# Substitutions in a nanobody against a bacterial monooxygenase family protein

The target is an antibiotic biosynthesis monooxygenase family protein from Gammaproteobacteria, or possibly one domain of it. The site consists mainly of a helical surface and a neighboring glycine-rich loop.

Target sequence: MCILEMVTFTVKMGVTEEHLQALSQDFEKALKREVPGFIRRSLVKSIANNLWIELIWWDSMKSASLALEVVTKTREFDMYCSALLDGGGNDISYFQAISTV

Starting nanobody (VHH): QVQLVESGGGVVQAGGSLRLSCAASGSTSNIFRMAWYRQAPGNVRRLVAAIFRSGSVTNYEDSVRGRFTISRDNAENTVSLQMNSLKPEDTAIYYCNVRFVDPEILGVVQSWGQGTQVTVSS

Modelled complex:
């Protein structure tokens, strides 16, 4: 019953991939610290354009919902979002994992 | 679930100053970002400035950096925009915006004010 959270965003001009990776890793540390039920995370970039996706696996929808309430109170979240175009963070989707290999 | 009331708009000469204010009420405990947007005639609404919960993390549109200052008072749930060195191109309807977590829909929701007109005459 794994839940996949998908957050789609673009990055502000002038923010390097290296800087974004560092912000994303700090955000991961906050997730691990604050939210039980975090499984893993991937940050991916579109091959074709400047679209980025945070992919976060949770053990349940309860854990994913708690994360939404808790991480928005962290400085790591604030710093990450400040590097995103229009502040990011408002294009969130949740998926039930049906099949994994 | 969050209502917004803006104030402080008006008419001012180029080079002048205005301070916009926006008060949030309702389910305000989950607000993590407060912002000002503006919309000039014939254009899309665009972000002017945003401020996050800590108060020290901010974003500004390049054209207003150094002239505008966003601040928030978490106890009063208010956000303000101090606008200095105003130019005719700053003329727009300014909208207050908040982003908050809504646990019932498991997502981030926005609320918008009705807008306040700022007119900068040359």
């Amino acid at each position: 019953m794994c839940i996949l959270e998908m957050v789609t965003f673009t990055v502000k001009m002038g923010v390097t991939e290296e800087h974004l990776q560092a912000l994303s890793q700090d955000f991961e540390k906050a997730l691990k610290r604050e939210v039980p039920g975090f499984i893993r995370r991937s940050l991916v970039k579109s091959i074709a354009n400047n679209l980025w996706i945070e992919l976060i696996w949770w053990d349940s929808m309860k854990s994913a919902s708690l994360a939404l309430e808790v991480v928005t109170k962290t400085r790591e979240f604030d710093m990450y979002c400040s590097a995103l175009l229009d502040g990011g963070g408002n294009d969130i989707s949740y998926f039930q994992a049906i099949s994994t290999v | 679930q969050v209502q917004l009331v803006e104030s402080g708009g008006g008419v001012v000469q180029a080079g002048g100053s205005l301070r916009l204010s926006c008060a949030a009420s309702g389910s305000t405990s989950n607000i993590f970002r407060m912002a000002w947007y503006r919309q000039a005639p014939g254009n899309v609404r665009r972000l002017v400035a945003a401020i996050f919960r800590s108060g020290s993390v901010t974003n500004y549109e390049d054209s207003v950096r150094g002239r505008f200052t966003i601040s928030r008072d978490n106890a009063e749930n208010t956000v303000s925009l101090q606008m200095n060195s105003l130019k005719p191109e700053d003329t727009a309807i300014y909208y207050c915006n908040v982003r908050f977590v809504d646990p019932e829909i498991l997502g981030v929701v926005q609320s918008w004010g009705q807008g306040t007109q700022v007119t900068v005459s040359s």

Every structure and effect on binding described here is computed rather than measured. Numbering is sequential along each chain, not by an antibody scheme. All substitutions are in the binder, and each mutant is built on and compared with the best design so far. Only improvements are carried forward.

## p.Arg33Asn

Problem: Arg33 in CDR1 hydrogen-bonds to the backbone of target Asp86. What does a shorter, uncharged side chain do?

Solution: The substitution is predicted to be deleterious. Asn33 makes no lasting contact, binder Tyr37 leaves target Asp86, and binder Arg99 loses its salt bridge there. Arg33 may help organize this polar cluster.

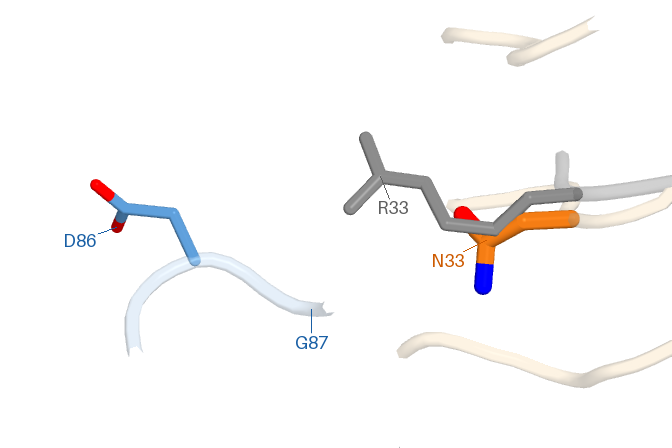
Close-up of p.Arg33Asn, with the old side chain gray, the new one orange, and target Asp86 and Gly87 blue. These views use one predicted model apiece and draw its polar contacts as dashes; only those that persist from model to model count as bonds in the text.

## p.Asn59Tyr

Problem: Asn59 in CDR2 rests against target Ser82 and hydrogen-bonds to its backbone. How does tyrosine compare?

Solution: A deleterious effect is predicted. Tyr59 lies against target Lys12 and gives up Ser82, perhaps because the ring cannot fit where the small amide sits.

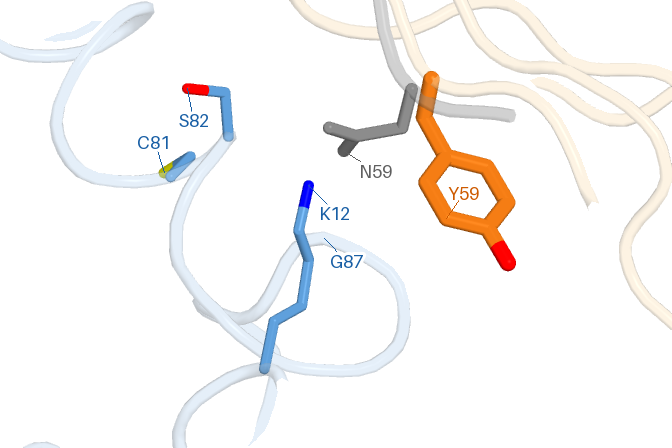
p.Asn59Tyr with target Lys12, Cys81, Ser82 and Gly87.

## p.Phe52Arg/p.Val57Ile

Problem: In CDR2, Phe52 covers target Asp78, Cys81 and Ser82, while Val57 touches target Asp78 and Met79. What happens with arginine and isoleucine?

Solution: This mutant is predicted to be strongly deleterious. Arg52 hydrogen-bonds to the backbone of target Gly87 but loses Ser82, and Ile57 loses Met79. Binder Ser56 and Asn59 also lose their hydrogen bonds, suggesting that CDR2 sits less well. The pair alone cannot assign the blame.

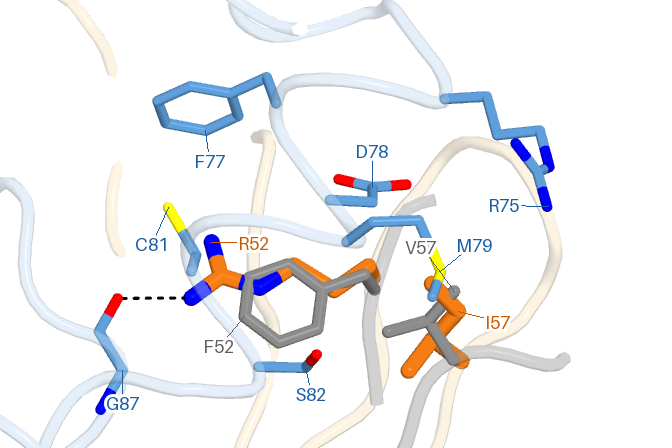
p.Phe52Arg/p.Val57Ile with target residues including Asp78, Met79, Ser82 and Gly87.

## p.Asn59Phe

Problem: Asn59 offers its amide to the backbone of target Ser82. What if phenylalanine replaces it?

Solution: The prediction is deleterious. Phe59 trades target Ser82 for Lys12, and binder Tyr37 stops packing against target Asp86. Both aromatics fare alike, which implicates the ring more than tyrosine's hydroxyl.

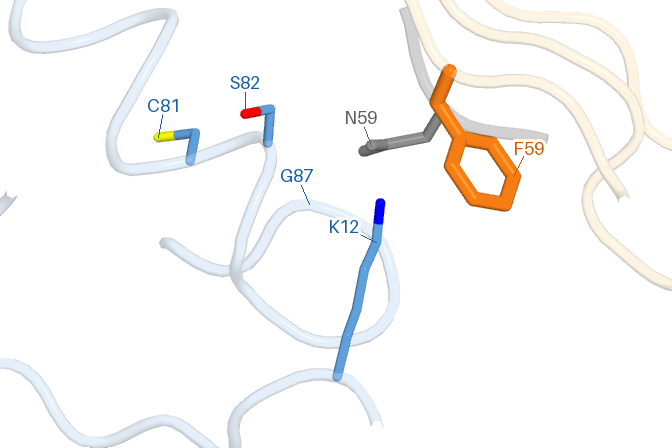
p.Asn59Phe with target Lys12, Cys81, Ser82 and Gly87.

## p.Arg33Lys/p.Val101Arg

Problem: Arg33 bonds to the backbone of target Asp86, and Val101 in CDR3 sits against target Leu68, Glu69 and Thr72. How do lysine and arginine fare?

Solution: Together they are predicted to be deleterious. Lys33 bonds to the target backbone at Asp86 and Gly88. Arg101 keeps Leu68 and bonds to target Ser65 but leaves Glu69 and Thr72, while several contacts elsewhere lapse. A compact nonpolar residue may suit this helix better, though neither substitution is isolated.

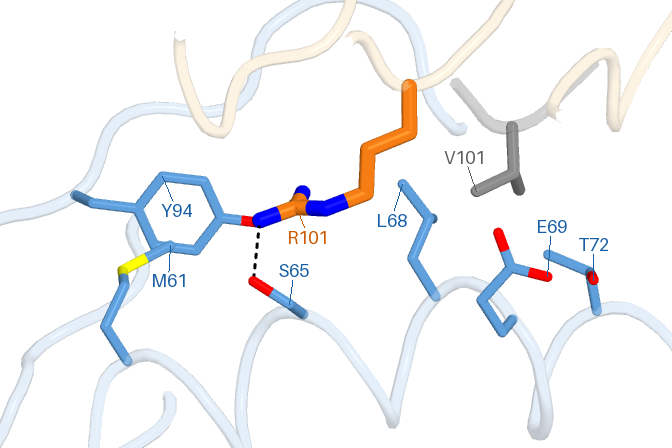
p.Val101Arg with target residues including Ser65, Leu68, Glu69 and Thr72.

## p.Phe52Arg

Problem: Phe52 lies across target Asp78, Cys81 and Ser82. What does arginine do on its own?

Solution: It is predicted to be strongly deleterious. No reliable bound arrangement emerges, so contacts cannot explain the result. A flexible, charged chain probably replaces the flat ring poorly, and could account for the earlier loss alongside Ile57.

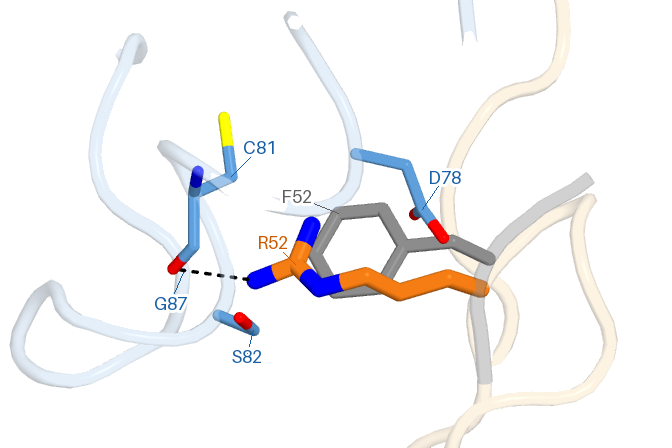
p.Phe52Arg with target Asp78, Cys81, Ser82 and Gly87.

## p.Ser56Leu/p.Arg99Pro

Problem: Ser56 in CDR2 hydrogen-bonds to target Arg75. Arg99 in CDR3 forms a salt bridge with target Asp86 and bonds to the backbone there and at Gly88. What follows from leucine and proline?

Solution: The pair is predicted to be deleterious. Leu56 only grazes Arg75, and Pro99 has no stable partner, although binder Val108 and Gln110 pick up target Gly89 and Asn90, respectively. Losing the Arg75 bond or constraining CDR3 with proline could each be responsible.

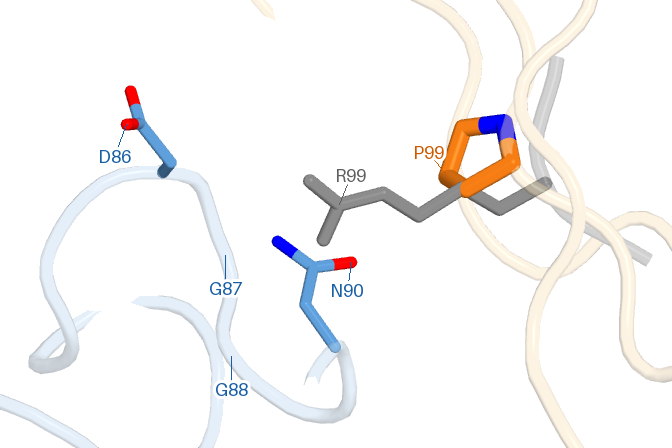
p.Arg99Pro with target Asp86, Gly87, Gly88 and Asn90.

## p.Leu106Val

Problem: Leu106 in CDR3 touches target Met61 and Ser65. What does a shorter branched side chain do?

Solution: Valine is predicted to be beneficial and is carried forward. It keeps both contacts and adds target Tyr94. Its smaller size may let CDR3 settle closer to that residue's strand.

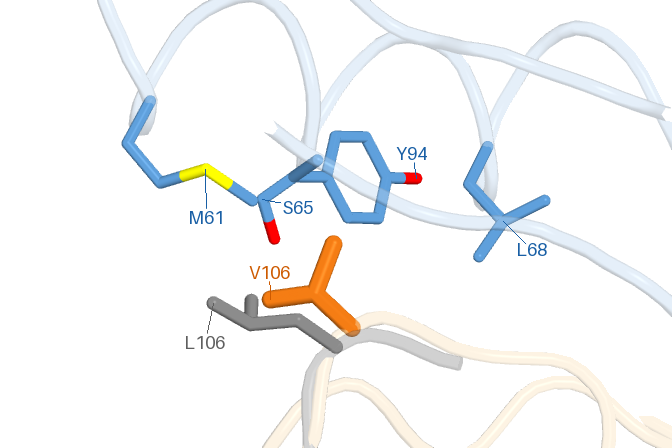
p.Leu106Val with target Met61, Ser65, Leu68 and Tyr94.

## p.Ser54Ala

Problem: In the best design so far, Ser54 in CDR2 only brushes target Arg75 and Asp78. Does its hydroxyl matter?

Solution: The change is predicted to be neutral, so serine stays. The backbones of binder Ala54 and Arg53 now hydrogen-bond to target Asp78. Such bonds need no hydroxyl, which may explain the tolerance.

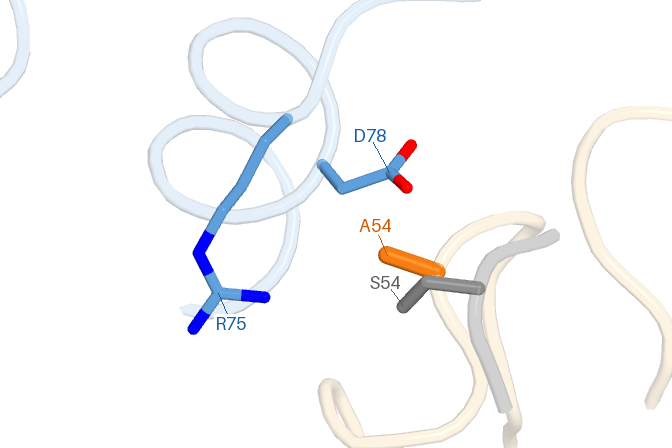
p.Ser54Ala with target Arg75 and Asp78.

## p.Phe52Glu

Problem: Phe52 still covers target Asp78, Cys81 and Ser82. How does a negative charge fare there?

Solution: Glutamate is predicted to be deleterious. Glu52 touches only Asp78, bringing like charges together, and binder Val57 loses target Met79. Repulsion may contribute, but since arginine also does poorly, the missing ring is the likelier common cause.

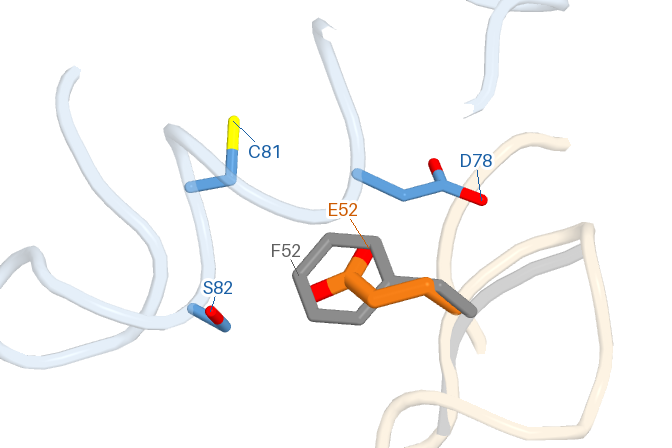
p.Phe52Glu with target Asp78, Cys81 and Ser82.

## p.Val57Arg

Problem: Val57 rests on target Asp78 and Met79. What happens with arginine beside that aspartate?

Solution: A strongly deleterious effect is predicted. The modelled complex is too uncertain to show contacts. Possibly this spot has room only for a compact side chain, whatever charge lies nearby.

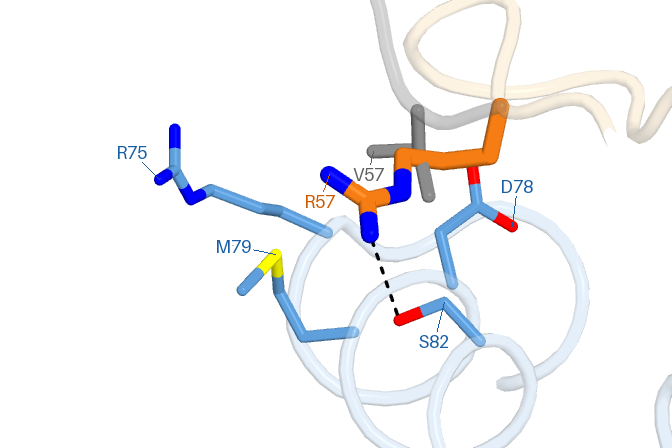
p.Val57Arg with target Arg75, Asp78, Met79 and Ser82.

## p.Phe52Trp

Problem: The Phe52 ring meets target Asp78, Cys81 and Ser82. What does a larger ring system do?

Solution: This mutant is predicted to be beneficial and becomes the best design so far. Trp52 keeps those partners and reaches target Gly87. Binder Arg33 gains a salt bridge with target Asp86, and binder Arg99 bonds to the Gly87 backbone. The broad indole probably spans helix and loop, where glycine leaves the backbone accessible.

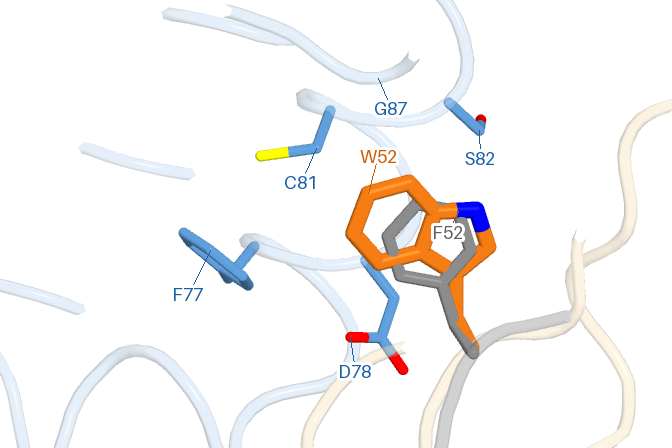
p.Phe52Trp with target Phe77, Asp78, Cys81, Ser82 and Gly87.

## p.Phe32Leu

Problem: Phe32 in CDR1 packs against target Thr72 and Phe77. How does nonpolar but nonaromatic leucine compare?

Solution: Leucine is predicted to be strongly deleterious. The binder cannot be placed reliably, so its contacts are unknown. The size and flat face of phenylalanine may be needed against target Phe77.

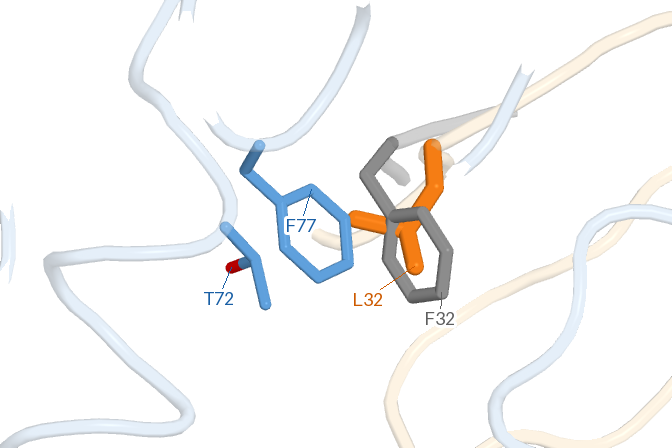
p.Phe32Leu with target Thr72 and Phe77.

## p.Asn59Asp/p.Arg99His

Problem: Asn59 holds target Ser82, while Arg99 pairs with target Asp86 and bonds to the backbone there and at Gly87. What do aspartate and histidine do?

Solution: The net effect is predicted to be neutral, and neither is kept. Asp59 exchanges Ser82 for a salt bridge with target Lys12. His99 only skims the loop, and binder Arg33 shifts from target Asp86 to Gly87. The new charge pair may offset the losses, or the Asp86 bonds may be worth little here.

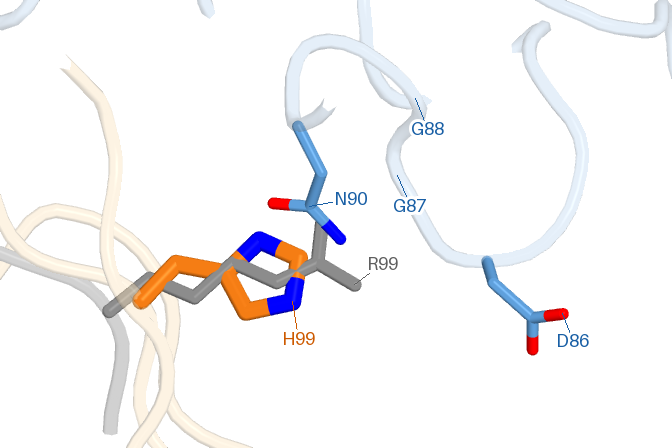
p.Arg99His with target Asp86, Gly87, Gly88 and Asn90.

## p.Ser56Asp/p.Arg99Leu

Problem: Ser56 bonds to target Arg75, and Arg99 to target Asp86 and Gly87. How do aspartate and leucine compare?

Solution: The combination is predicted to be beneficial, and both are carried forward. Asp56 forms a salt bridge with Arg75, and Leu99 lies against target Gly89. Binder Phe32 reaches target Gly88, binder Trp52 bonds to the target's Gly87 backbone, and binder Asn59 bonds to target Lys12. Meanwhile, binder Arg33 and Tyr37 lose their bonds to Asp86. Charge pairing and closer loop packing plausibly outweigh that loss, but neither substitution can be credited alone.

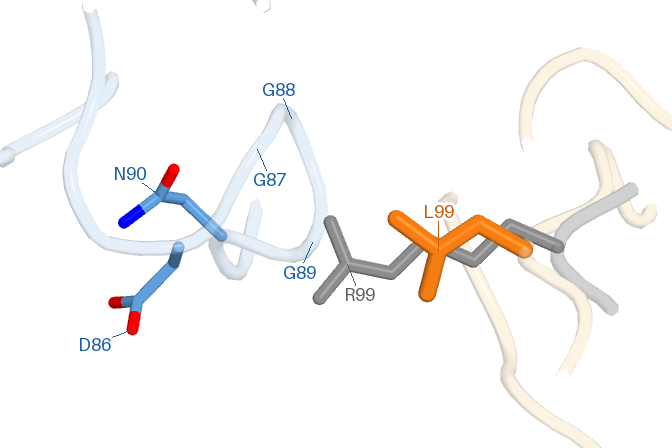
p.Arg99Leu with the target loop from Asp86 to Asn90.

## p.Gly107Pro

Problem: Gly107 in CDR3 makes only glancing contact with target Leu68 and Ile92. What does rigid proline do?

Solution: Proline is predicted to be strongly deleterious. Pro107 packs against target Ile92 and Tyr94, but binder Val106 loses target Met61 and binder Val108 loses target Gly89. Despite some added contacts elsewhere, proline probably prevents a backbone shape that positions these neighbors.

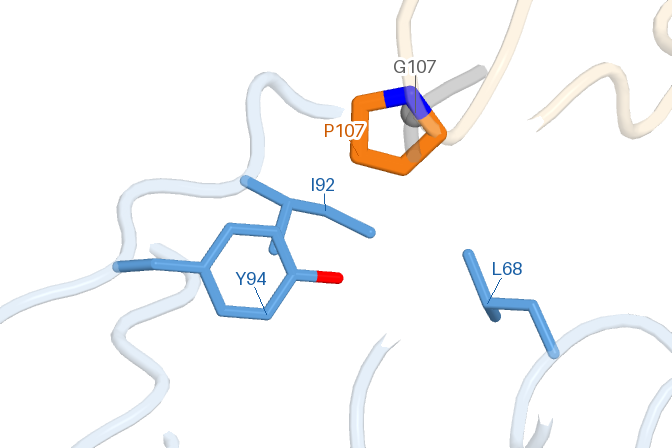
p.Gly107Pro with target Leu68, Ile92 and Tyr94.

## The resulting design

The best design overall carries p.Phe52Trp/p.Ser56Asp/p.Arg99Leu/p.Leu106Val. This set is predicted to be strongly beneficial relative to the start, and its interface is modelled with confidence.

Final sequence: QVQLVESGGGVVQAGGSLRLSCAASGSTSNIFRMAWYRQAPGNVRRLVAAIWRSGDVTNYEDSVRGRFTISRDNAENTVSLQMNSLKPEDTAIYYCNVLFVDPEIVGVVQSWGQGTQVTVSS

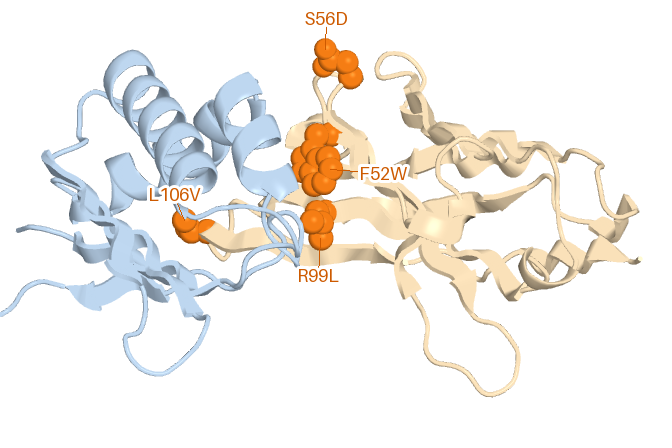
The whole final complex, with the target pale blue, the binder pale orange, and side chains that differ from the start as orange spheres.

## What this target wants from a binder

The predictions favor two aromatic anchors bridging the target's helical surface and glycine-rich loop: phenylalanine at binder position 32 and tryptophan at 52. They also favor compact nonpolar side chains against the helices, with valine at binder positions 57, 101 and 106, though 101 is tested only in a pair.

Aspartate at binder position 56, facing target Arg75, is favored together with leucine at 99, against the loop. Binder position 59 appears to suit a small polar residue near target Lys12 and Ser82, while 54 works through its backbone and accepts serine or alanine.

In the binder, the predictions argue against charge at 52, arginine at 57, aromatics at 59, leucine at 32 and proline at 107. Asparagine at 33 is disfavored in the starting design, although the bonds to target Asp86 appear dispensable once the loop is held in other ways.